A nanobody against a Streptomyces RidA family protein

Our target was a RidA family protein from Streptomyces, with this sequence: MTQKITRINPEHLHKTPGYHHITVVEAGRTAHLAGQCPLDRNGDLVGAGSLEKQIDQVVANAVTALAAVGAGPHHVVRSVIYVVSDQRELLAAAWRRLTESELGPAFTTASTLLGVAQLGFPGQLVEVDLTAALPD

We began with this nanobody: QVQLQESGGGLVQSGGSLRLSCAASRNDGAFLSMGWYRQAPGNQRELVASIFWEGLIEYVDSVKGRFTISRDIAENTVYLQMNSLNPEDTAVYYCKGRRYDDLKLEDYWGKGTQVTVSS

Modelled complex:
């Protein structure tokens, strides 16, 4: 049985740039991904000093993680994006690159974008936390 | 299907101003980005200005300081204020919007509006 995913933007809430205020998921199996980091398979940081290169590695890792459970970006029902920055311009750049990437459909459901002081790995500038509704 | 409609083009003397507007036919979701491109006879279509939802703005060098892009996200509308126009700005101006429809990232183009700057 296929989980139904419903995206809702109530008329009395602000217009959103691709994400939806509400995502409703019928009962079924859910995958909770660990935050995806810009590390290669050896655990080495990819794109030190480059938000763009780090985002590209996070996208690749997220797609790989989703595929391991038979899911793709369009199965994502919740996302949280963490960017090491106190500058709105970098948050906007991250949103643009993520929404225009292969992972882009993941950001059409409920989503949160945050600037943070630090992330867990040395030199890490971005992390993406995903939840997916699995196909039956 | 969403459609984009430009307005505000016309004939203006050098040094003059025009304000272009572009509205979407549906207001059921915001574009990730909207922007303006232009094409003069014999040239390739080129970016003039673009604005992403969070206020990330890009201009071609030749219009910096003279043109200002803005958008009304609630109305799915983008504007281009064009000041200090010169004959080199003469072109057909096209509105572009980018958004997800049916889980596909789609580009939408308006039909274009003529801007003519006389010397």
């Amino acid at each position: 049985m296929t989980q139904k995913i419903t995206r809702i933007n109530p008329e009395h809430l602000h217009k959103t740039p691709g994400y939806h205020h509400i995502t409703v998921v019928e009962a079924g199996r859910t995958a909770h991904l660990a935050g995806q980091c810009p590390l290669d398979r050896n655990g080495d940081l990819v794109g030190a000093g480059s938000l763009e290169k780090q985002i590209d590695q996070v996208v690749a890792n997220a797609v790989t993680a989703l595929a391991a459970v038979g899911a793709g970006p369009h199965h994502v029902v919740r996302s949280v994006i963490y960017v090491v920055s106190d500058q709105r311009e970098l948050l906007a750049a991250a949103w643009r690159r993520l929404t225009e990437s292969e992972l882009g459909p993941a950001f059409t459901t409920a989503s949160t974008l945050l600037g943070v002081a630090q992330l867990g790995f040395p030199g890490q500038l971005v992390e993406v936390d995903l939840t997916a509704a699995l196909p039956d | 299907q969403v459609q984009l409609q430009e307005s505000g083009g016309g004939l203006v003397q050098s040094g003059g101003s025009l304000r272009l507007s572009c509205a979407a036919s549906r207001n059921d979701g915001a574009f990730l980005s909207m922007g303006w491109y232009r094409q003069a006879p014999g040239n390739q279509r080129e970016l003039v200005a673009s604005i992403f939802w969070e206020g990330l703005i890009e201009y071609v060098d030749s219009v910096k300081g003279r043109f200002t892009i803005s958008r009304d996200i609630a109305e799915n509308t983008v504007y281009l204020q064009m000041n200090s126009l010169n004959p080199e700005d003469t072109a057909v101006y096209y509105c572009k919007g980018r958004r997800y429809d049916d889980l596909k990232l789609e580009d939408y183009w308006g039909k274009g509006t003529q801007v003519t700057v006389s010397s």

The site combined a target loop carrying Lys15, Thr16 and Pro17 with a helical stretch from Trp95 to Thr108. The nanobody's CDR1 lay mainly against the loop, CDR2 around Trp95 and Arg96, and CDR3 from Thr99 onward. Numbering runs sequentially along each chain, without an antibody scheme.

All the structures and binding effects here came from computer prediction rather than experiment. Each mutant carried one swap in the nanobody and was compared with the template, meaning the best design so far.

Consider first Leu32→Tyr in CDR1, which was predicted to weaken binding. Leucine had rested against the target's Thr99. With tyrosine, the complex could not be modelled reliably, so crowding by the larger ring was only a possible explanation.

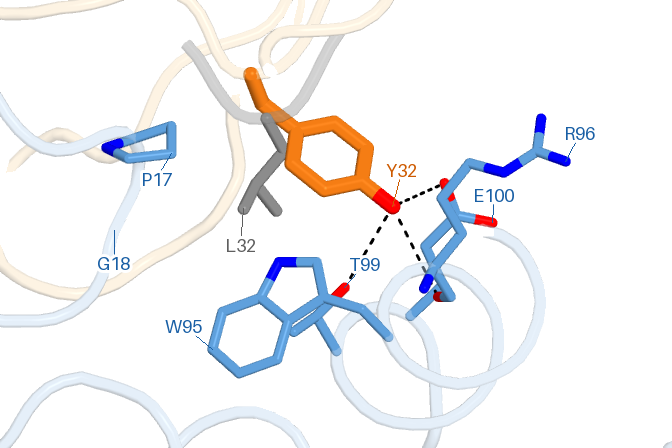
Leu32→Tyr near the target's Pro17, Trp95 and Thr99, with the old side chain gray, the new one orange and target residues blue. The close-ups each come from a single predicted structure, whose polar contacts are dashed; a bond that most other predictions lack is treated as absent in the text.

For Glu54→Gln in CDR2, the computed outcome was essentially flat. Glutamate had only grazed the target's Arg88 and Ala92, and glutamine made no lasting contact. The negative charge apparently contributed little.

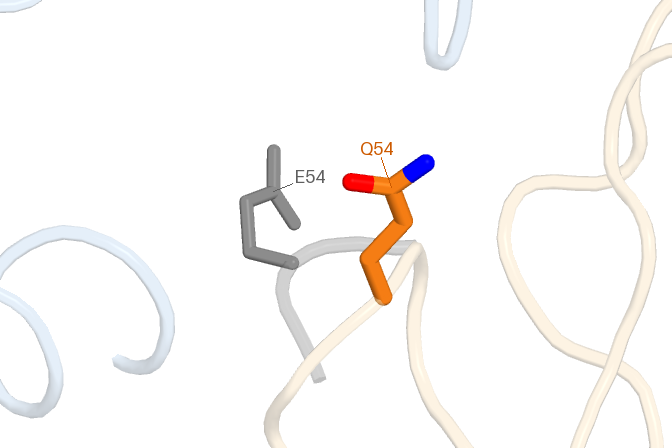
Glu54→Gln, with the old binder laid onto the new pose and no target residue close enough to draw.

Predicted binding fell after Ala30→Ile in CDR1. Alanine's methyl group had nestled against the target's Lys15 and Thr16. The mutant gave no trustworthy pose, though a branched side chain may have been too bulky so near that loop.

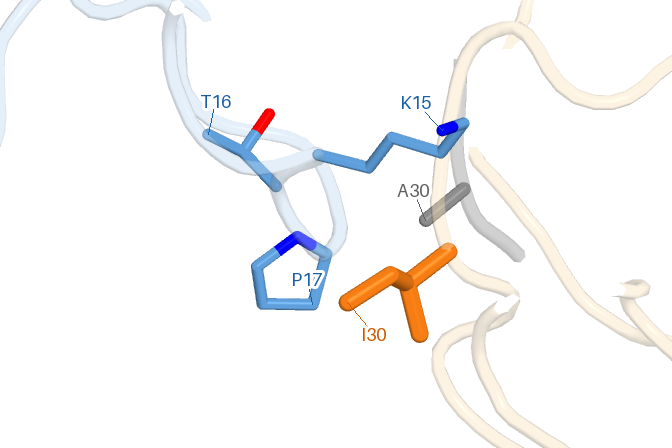
Ala30→Ile beside the target's Lys15, Thr16 and Pro17.

The Leu32→Ser mutant was a weaker binder than the template in the model. Its placement was also uncertain, but small, polar serine presumably could not replace leucine's nonpolar contact with the target's Thr99.

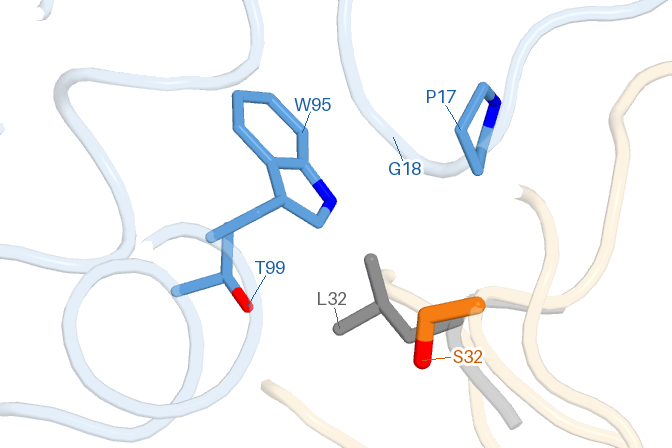
Leu32→Ser with the target's Pro17, Gly18, Trp95 and Thr99.

The Gly29→Gln swap in CDR1 was predicted to bind better, and it became the template. Glycine had made no stable contact, while glutamine brushed the target's Thr16, Gly18 and His20. Elsewhere, the nanobody's Leu32 gained packing against Pro17, and its Leu56 against Ala92 and Ala93. The benefit may have come from a better-seated nanobody more than from glutamine's own light touch.

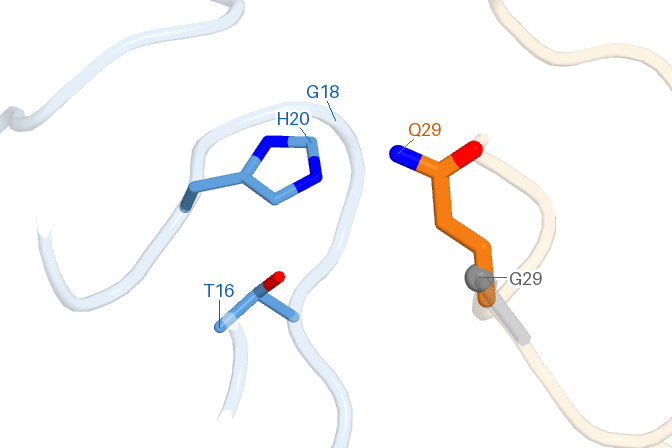
Gly29→Gln beside the target's Thr16, Gly18 and His20.

Now take Glu106→Leu in CDR3, which left predicted binding about where it was. Neither side chain engaged the target consistently, so trading charge for a hydrophobic group had little to act on. The template kept glutamate.

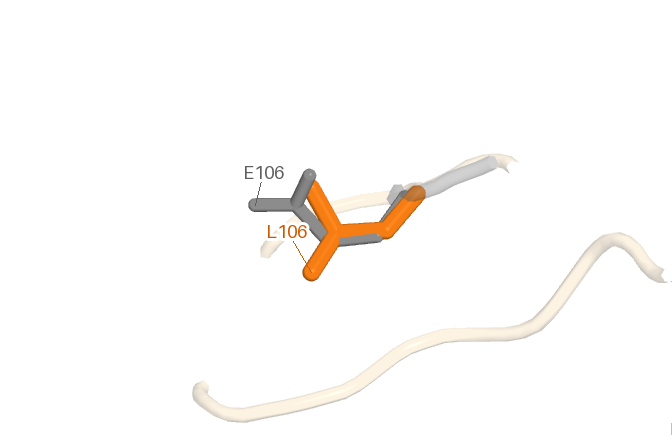
Glu106→Leu, with no target residue near enough to show.

With Glu54→Thr, the computed result was far worse than the template. Glutamate had no persistent contact to lose, and the mutant had no dependable pose, so contacts did not explain this. Since glutamine had been tolerated, threonine's branching next to the backbone perhaps disturbed the shape of CDR2.

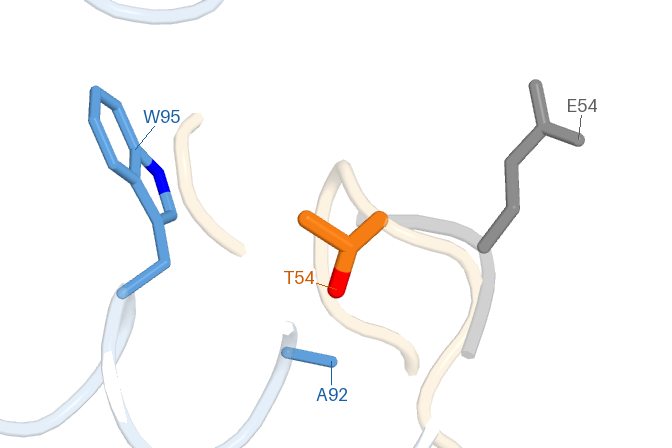
Glu54→Thr with the target's Ala92 and Trp95.

Binding after Leu32→Pro was reduced, according to the prediction. Leucine now bridged the target's Pro17 and Thr99, whereas proline touched only Pro17. Its short ring seemed unable to span the gap, and may also have constrained the backbone.

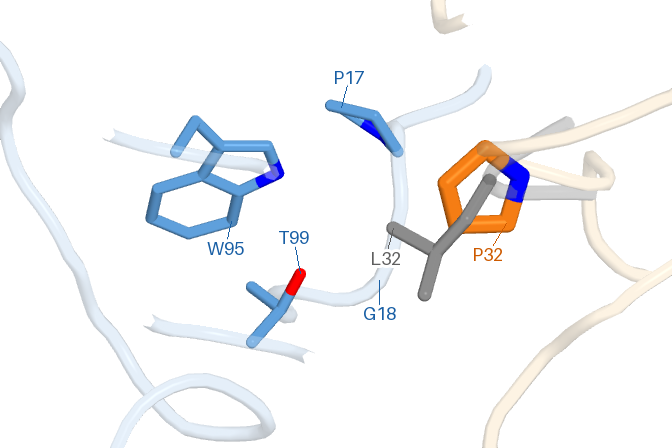
Leu32→Pro near the target's Pro17 and Thr99.

The Gly55→Val mutant in CDR2 was modelled as a far stronger binder and took over as the template, retaining Gln29. Glycine had offered no sustained contact, but valine packed against the target's Arg88, Glu89 and Ala92. Even charged residues have nonpolar carbon stems, and valine probably covered these along with alanine's methyl group, putting an unused patch of helix to work.

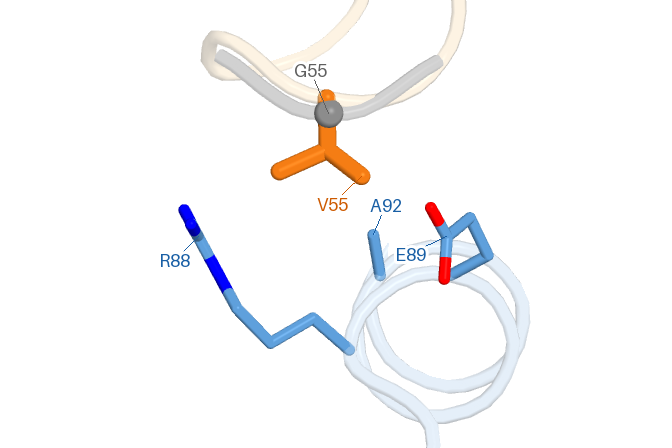
Gly55→Val beside the target's Arg88, Glu89 and Ala92.

The Phe52→Ile swap in CDR2 was expected to bind far worse and was dropped. Phenylalanine had lain against the target's Trp95 and Arg96, but isoleucine reached only Arg96. The nanobody's Val55 lost Glu89 and Ala92, and its Asn27 lost packing on Lys15. Its Arg26 and Asp28 gained backbone hydrogen bonds to Lys15, and Leu32 met Trp95, but these evidently did not compensate.

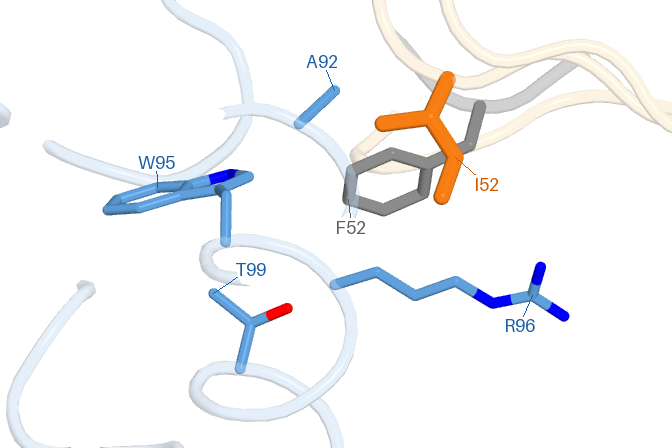
Phe52→Ile facing the target's Trp95 and Arg96.

Consider Phe52→Gln, which also sharply worsened predicted binding. Glutamine kept the target's Arg96 but let go of Trp95. The nanobody's Leu32 came away from Pro17, Val55 from Ala92 and Leu56 from Glu89, suggesting that the ring had helped seat both CDR1 and CDR2.

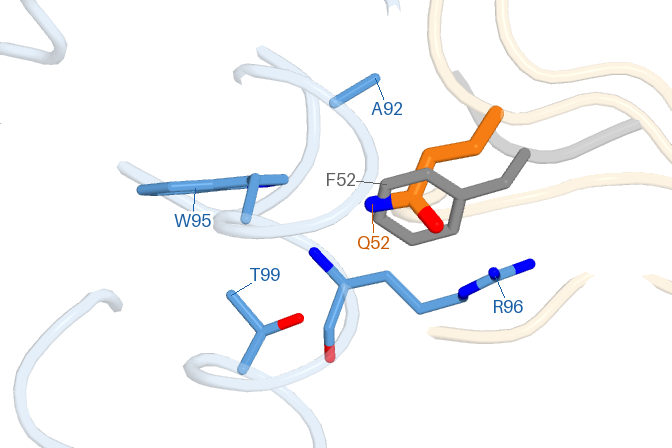
Phe52→Gln with the target's Ala92, Trp95, Arg96 and Thr99.

For Asn27→Glu in CDR1, the computed effect on binding was negative. A carboxylate near the target's Lys15 might sound attractive, yet no salt bridge appeared. Glutamate still leaned on the lysine but lacked the backbone hydrogen bond seen with asparagine, a likely reason for the decline.

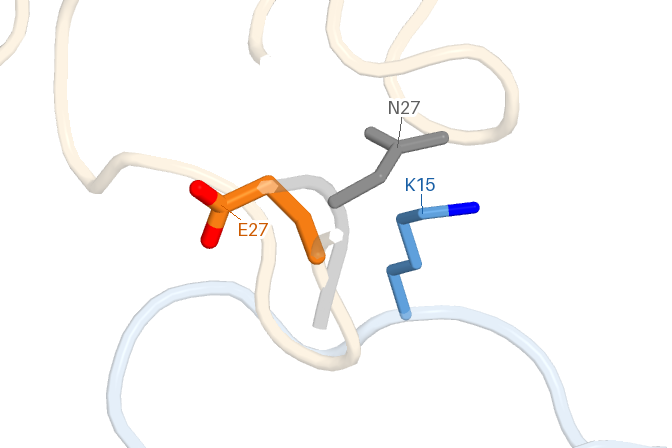
Asn27→Glu beside the target's Lys15.

Modelled binding after Phe52→Met was greatly reduced. Methionine preserved contact with the target's Trp95 and Arg96, and the nanobody's Trp53 even gained Trp95, but Val55 again lost Ala92. That loss accompanied every replacement of Phe52, so I inferred that a rigid, flat ring positioned CDR2 in a way the other side chains could not.

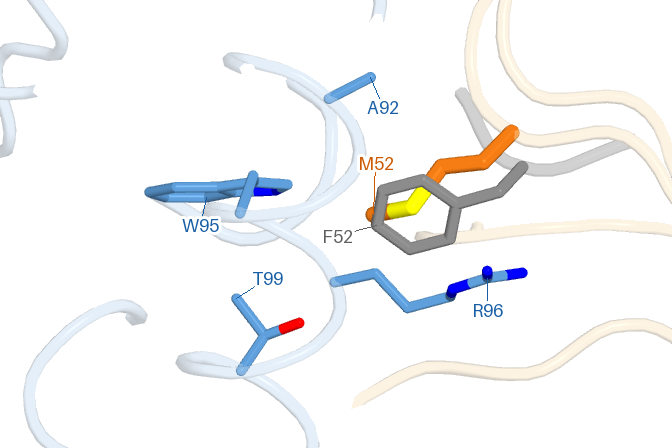
Phe52→Met facing the target's Trp95 and Arg96.

Relative to the template, Gln29→Phe was a weaker predicted binder. Glutamine's glancing contacts with the target's Thr16, Gly18 and His20 gave way to a faint touch on Lys15. The ring found no firm packing, and this edge of the site seemed better suited to a flexible, polar side chain.

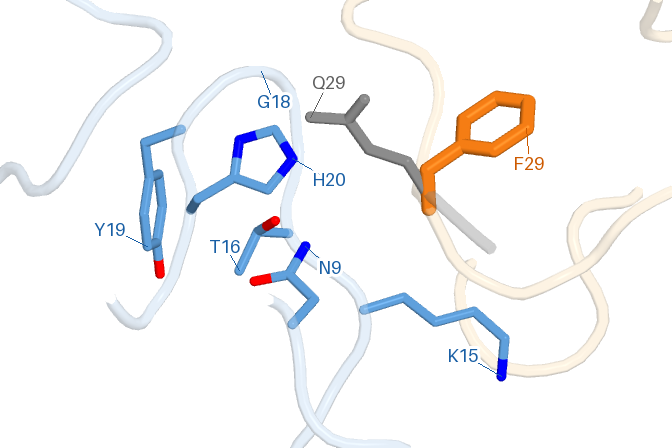
Gln29→Phe near the target's Lys15, Thr16, Gly18 and His20.

The Leu105→His mutant in CDR3 was computed to bind much worse and was set aside. Histidine packed against the target's Glu100, as leucine had, and added a hydrogen bond to the Thr99 backbone. However, the nanobody's Tyr100 lost its own bond to that backbone, and its Arg98 lost a salt bridge with Glu100. The new bond apparently came at the expense of more valuable ones.

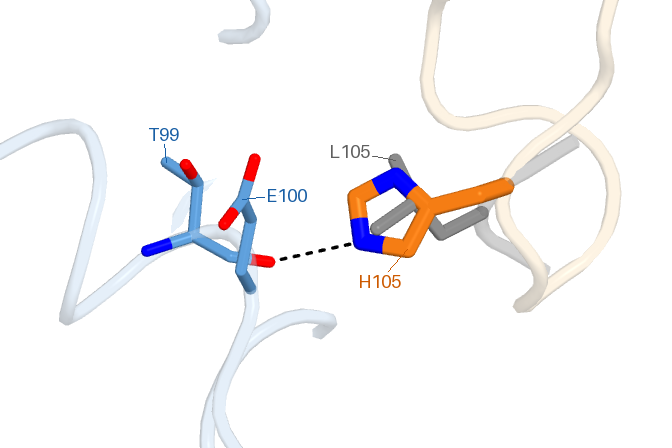
Leu105→His beside the target's Thr99 and Glu100.

Then take Leu103→Ile in CDR3, which made little difference to predicted binding. Leucine had skimmed the target's Arg7, His74, Pro105 and Thr108, while isoleucine settled more firmly on His74 and Pro105. Either hydrophobic shape seemed adequate, and leucine stayed.

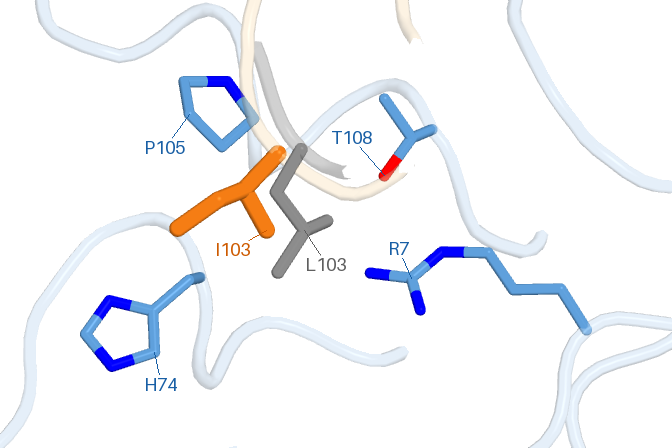
Leu103→Ile with the target's Arg7, His74, Pro105 and Thr108.

For Leu32→Phe, the computed outcome was strongly negative. The ring kept leucine's contacts with the target's Pro17, Gly18 and Thr99 and added Trp95 and Thr108, while the nanobody's Leu103 packed against His74. The added contacts did not explain the decline. With larger and smaller replacements all faring worse, leucine's particular size and shape probably suited this space.

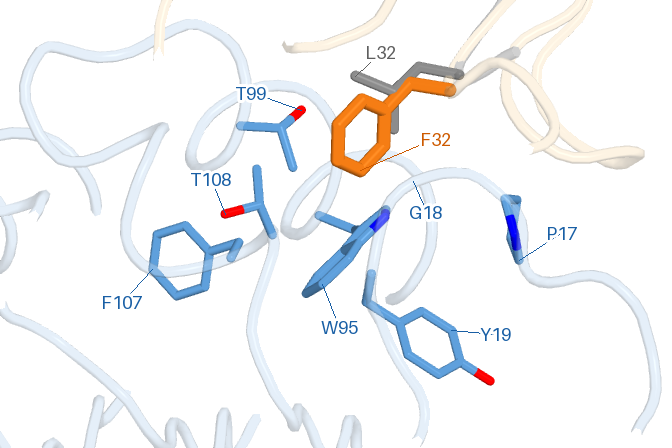
Leu32→Phe among the target's Pro17, Gly18, Trp95, Thr99 and Thr108.

Predicted binding dropped steeply after Tyr100→Ser in CDR3. Tyrosine had hydrogen-bonded to the backbone of the target's Thr99 and spread across Gly104, Pro105 and Thr108. Serine merely grazed Thr108. It still had a hydroxyl, but presumably lacked the reach to make that bond, and it had no ring to cover the surface.

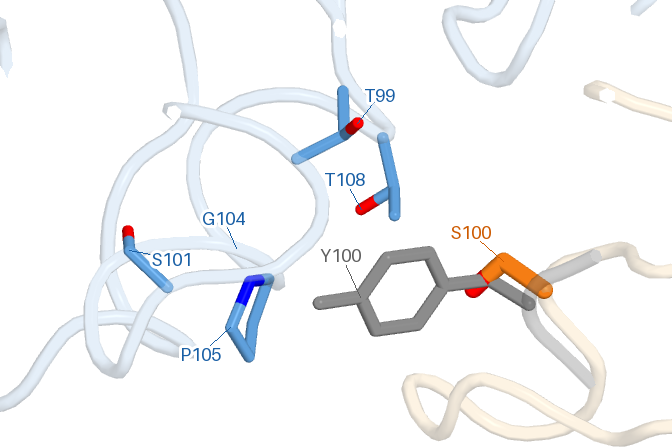
Tyr100→Ser near the target's Thr99, Gly104, Pro105 and Thr108.

The best design overall carried Gly29→Gln and Gly55→Val, and its sequence was: QVQLQESGGGLVQSGGSLRLSCAASRNDQAFLSMGWYRQAPGNQRELVASIFWEVLIEYVDSVKGRFTISRDIAENTVYLQMNSLNPEDTAVYYCKGRRYDDLKLEDYWGKGTQVTVSS

It was predicted to bind far better than the starting nanobody, with a confidently modelled interface.

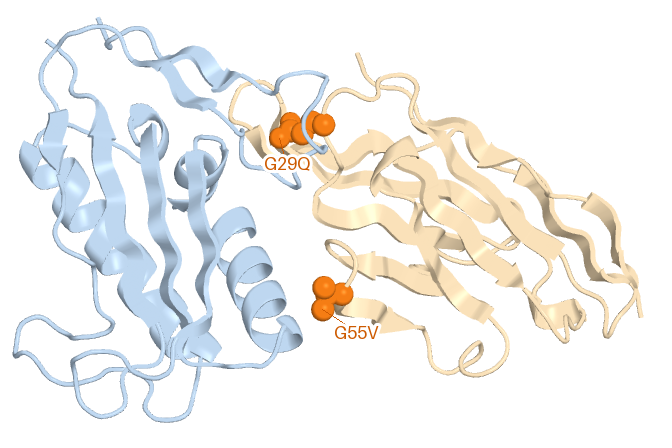
The final complex, with the target pale blue, the nanobody pale orange and the side chains that differ from the start as orange spheres.

So what did this target want? Along its helices, the predictions favored a compact hydrophobic side chain at nanobody position 55, with valine covering the target's Arg88, Glu89 and Ala92, and an aromatic ring at 52 against Trp95 and Arg96. They favored tyrosine at nanobody position 100 for packing and backbone hydrogen bonding, and leucine at 105, which left the salt bridge from Arg98 to the target's Glu100 intact. The nanobody's Trp53 and Leu56 added packing, and its Glu58 paired with the target's Arg96, though none of these was varied.

At the target's loop, the predictions favored asparagine at nanobody position 27, polar glutamine at 29, small alanine at 30 and leucine at 32, bridging Pro17 and Thr99. They argued against extra bulk at 30 or 32, shortening 32 or 100, removing the ring at 52, threonine at 54, and new hydrogen bonds that displaced existing ones. Positions 103 and 106 tolerated the swaps tried. Above all, the predictions favored filling unused space where glycines had been, while leaving the established contacts in place.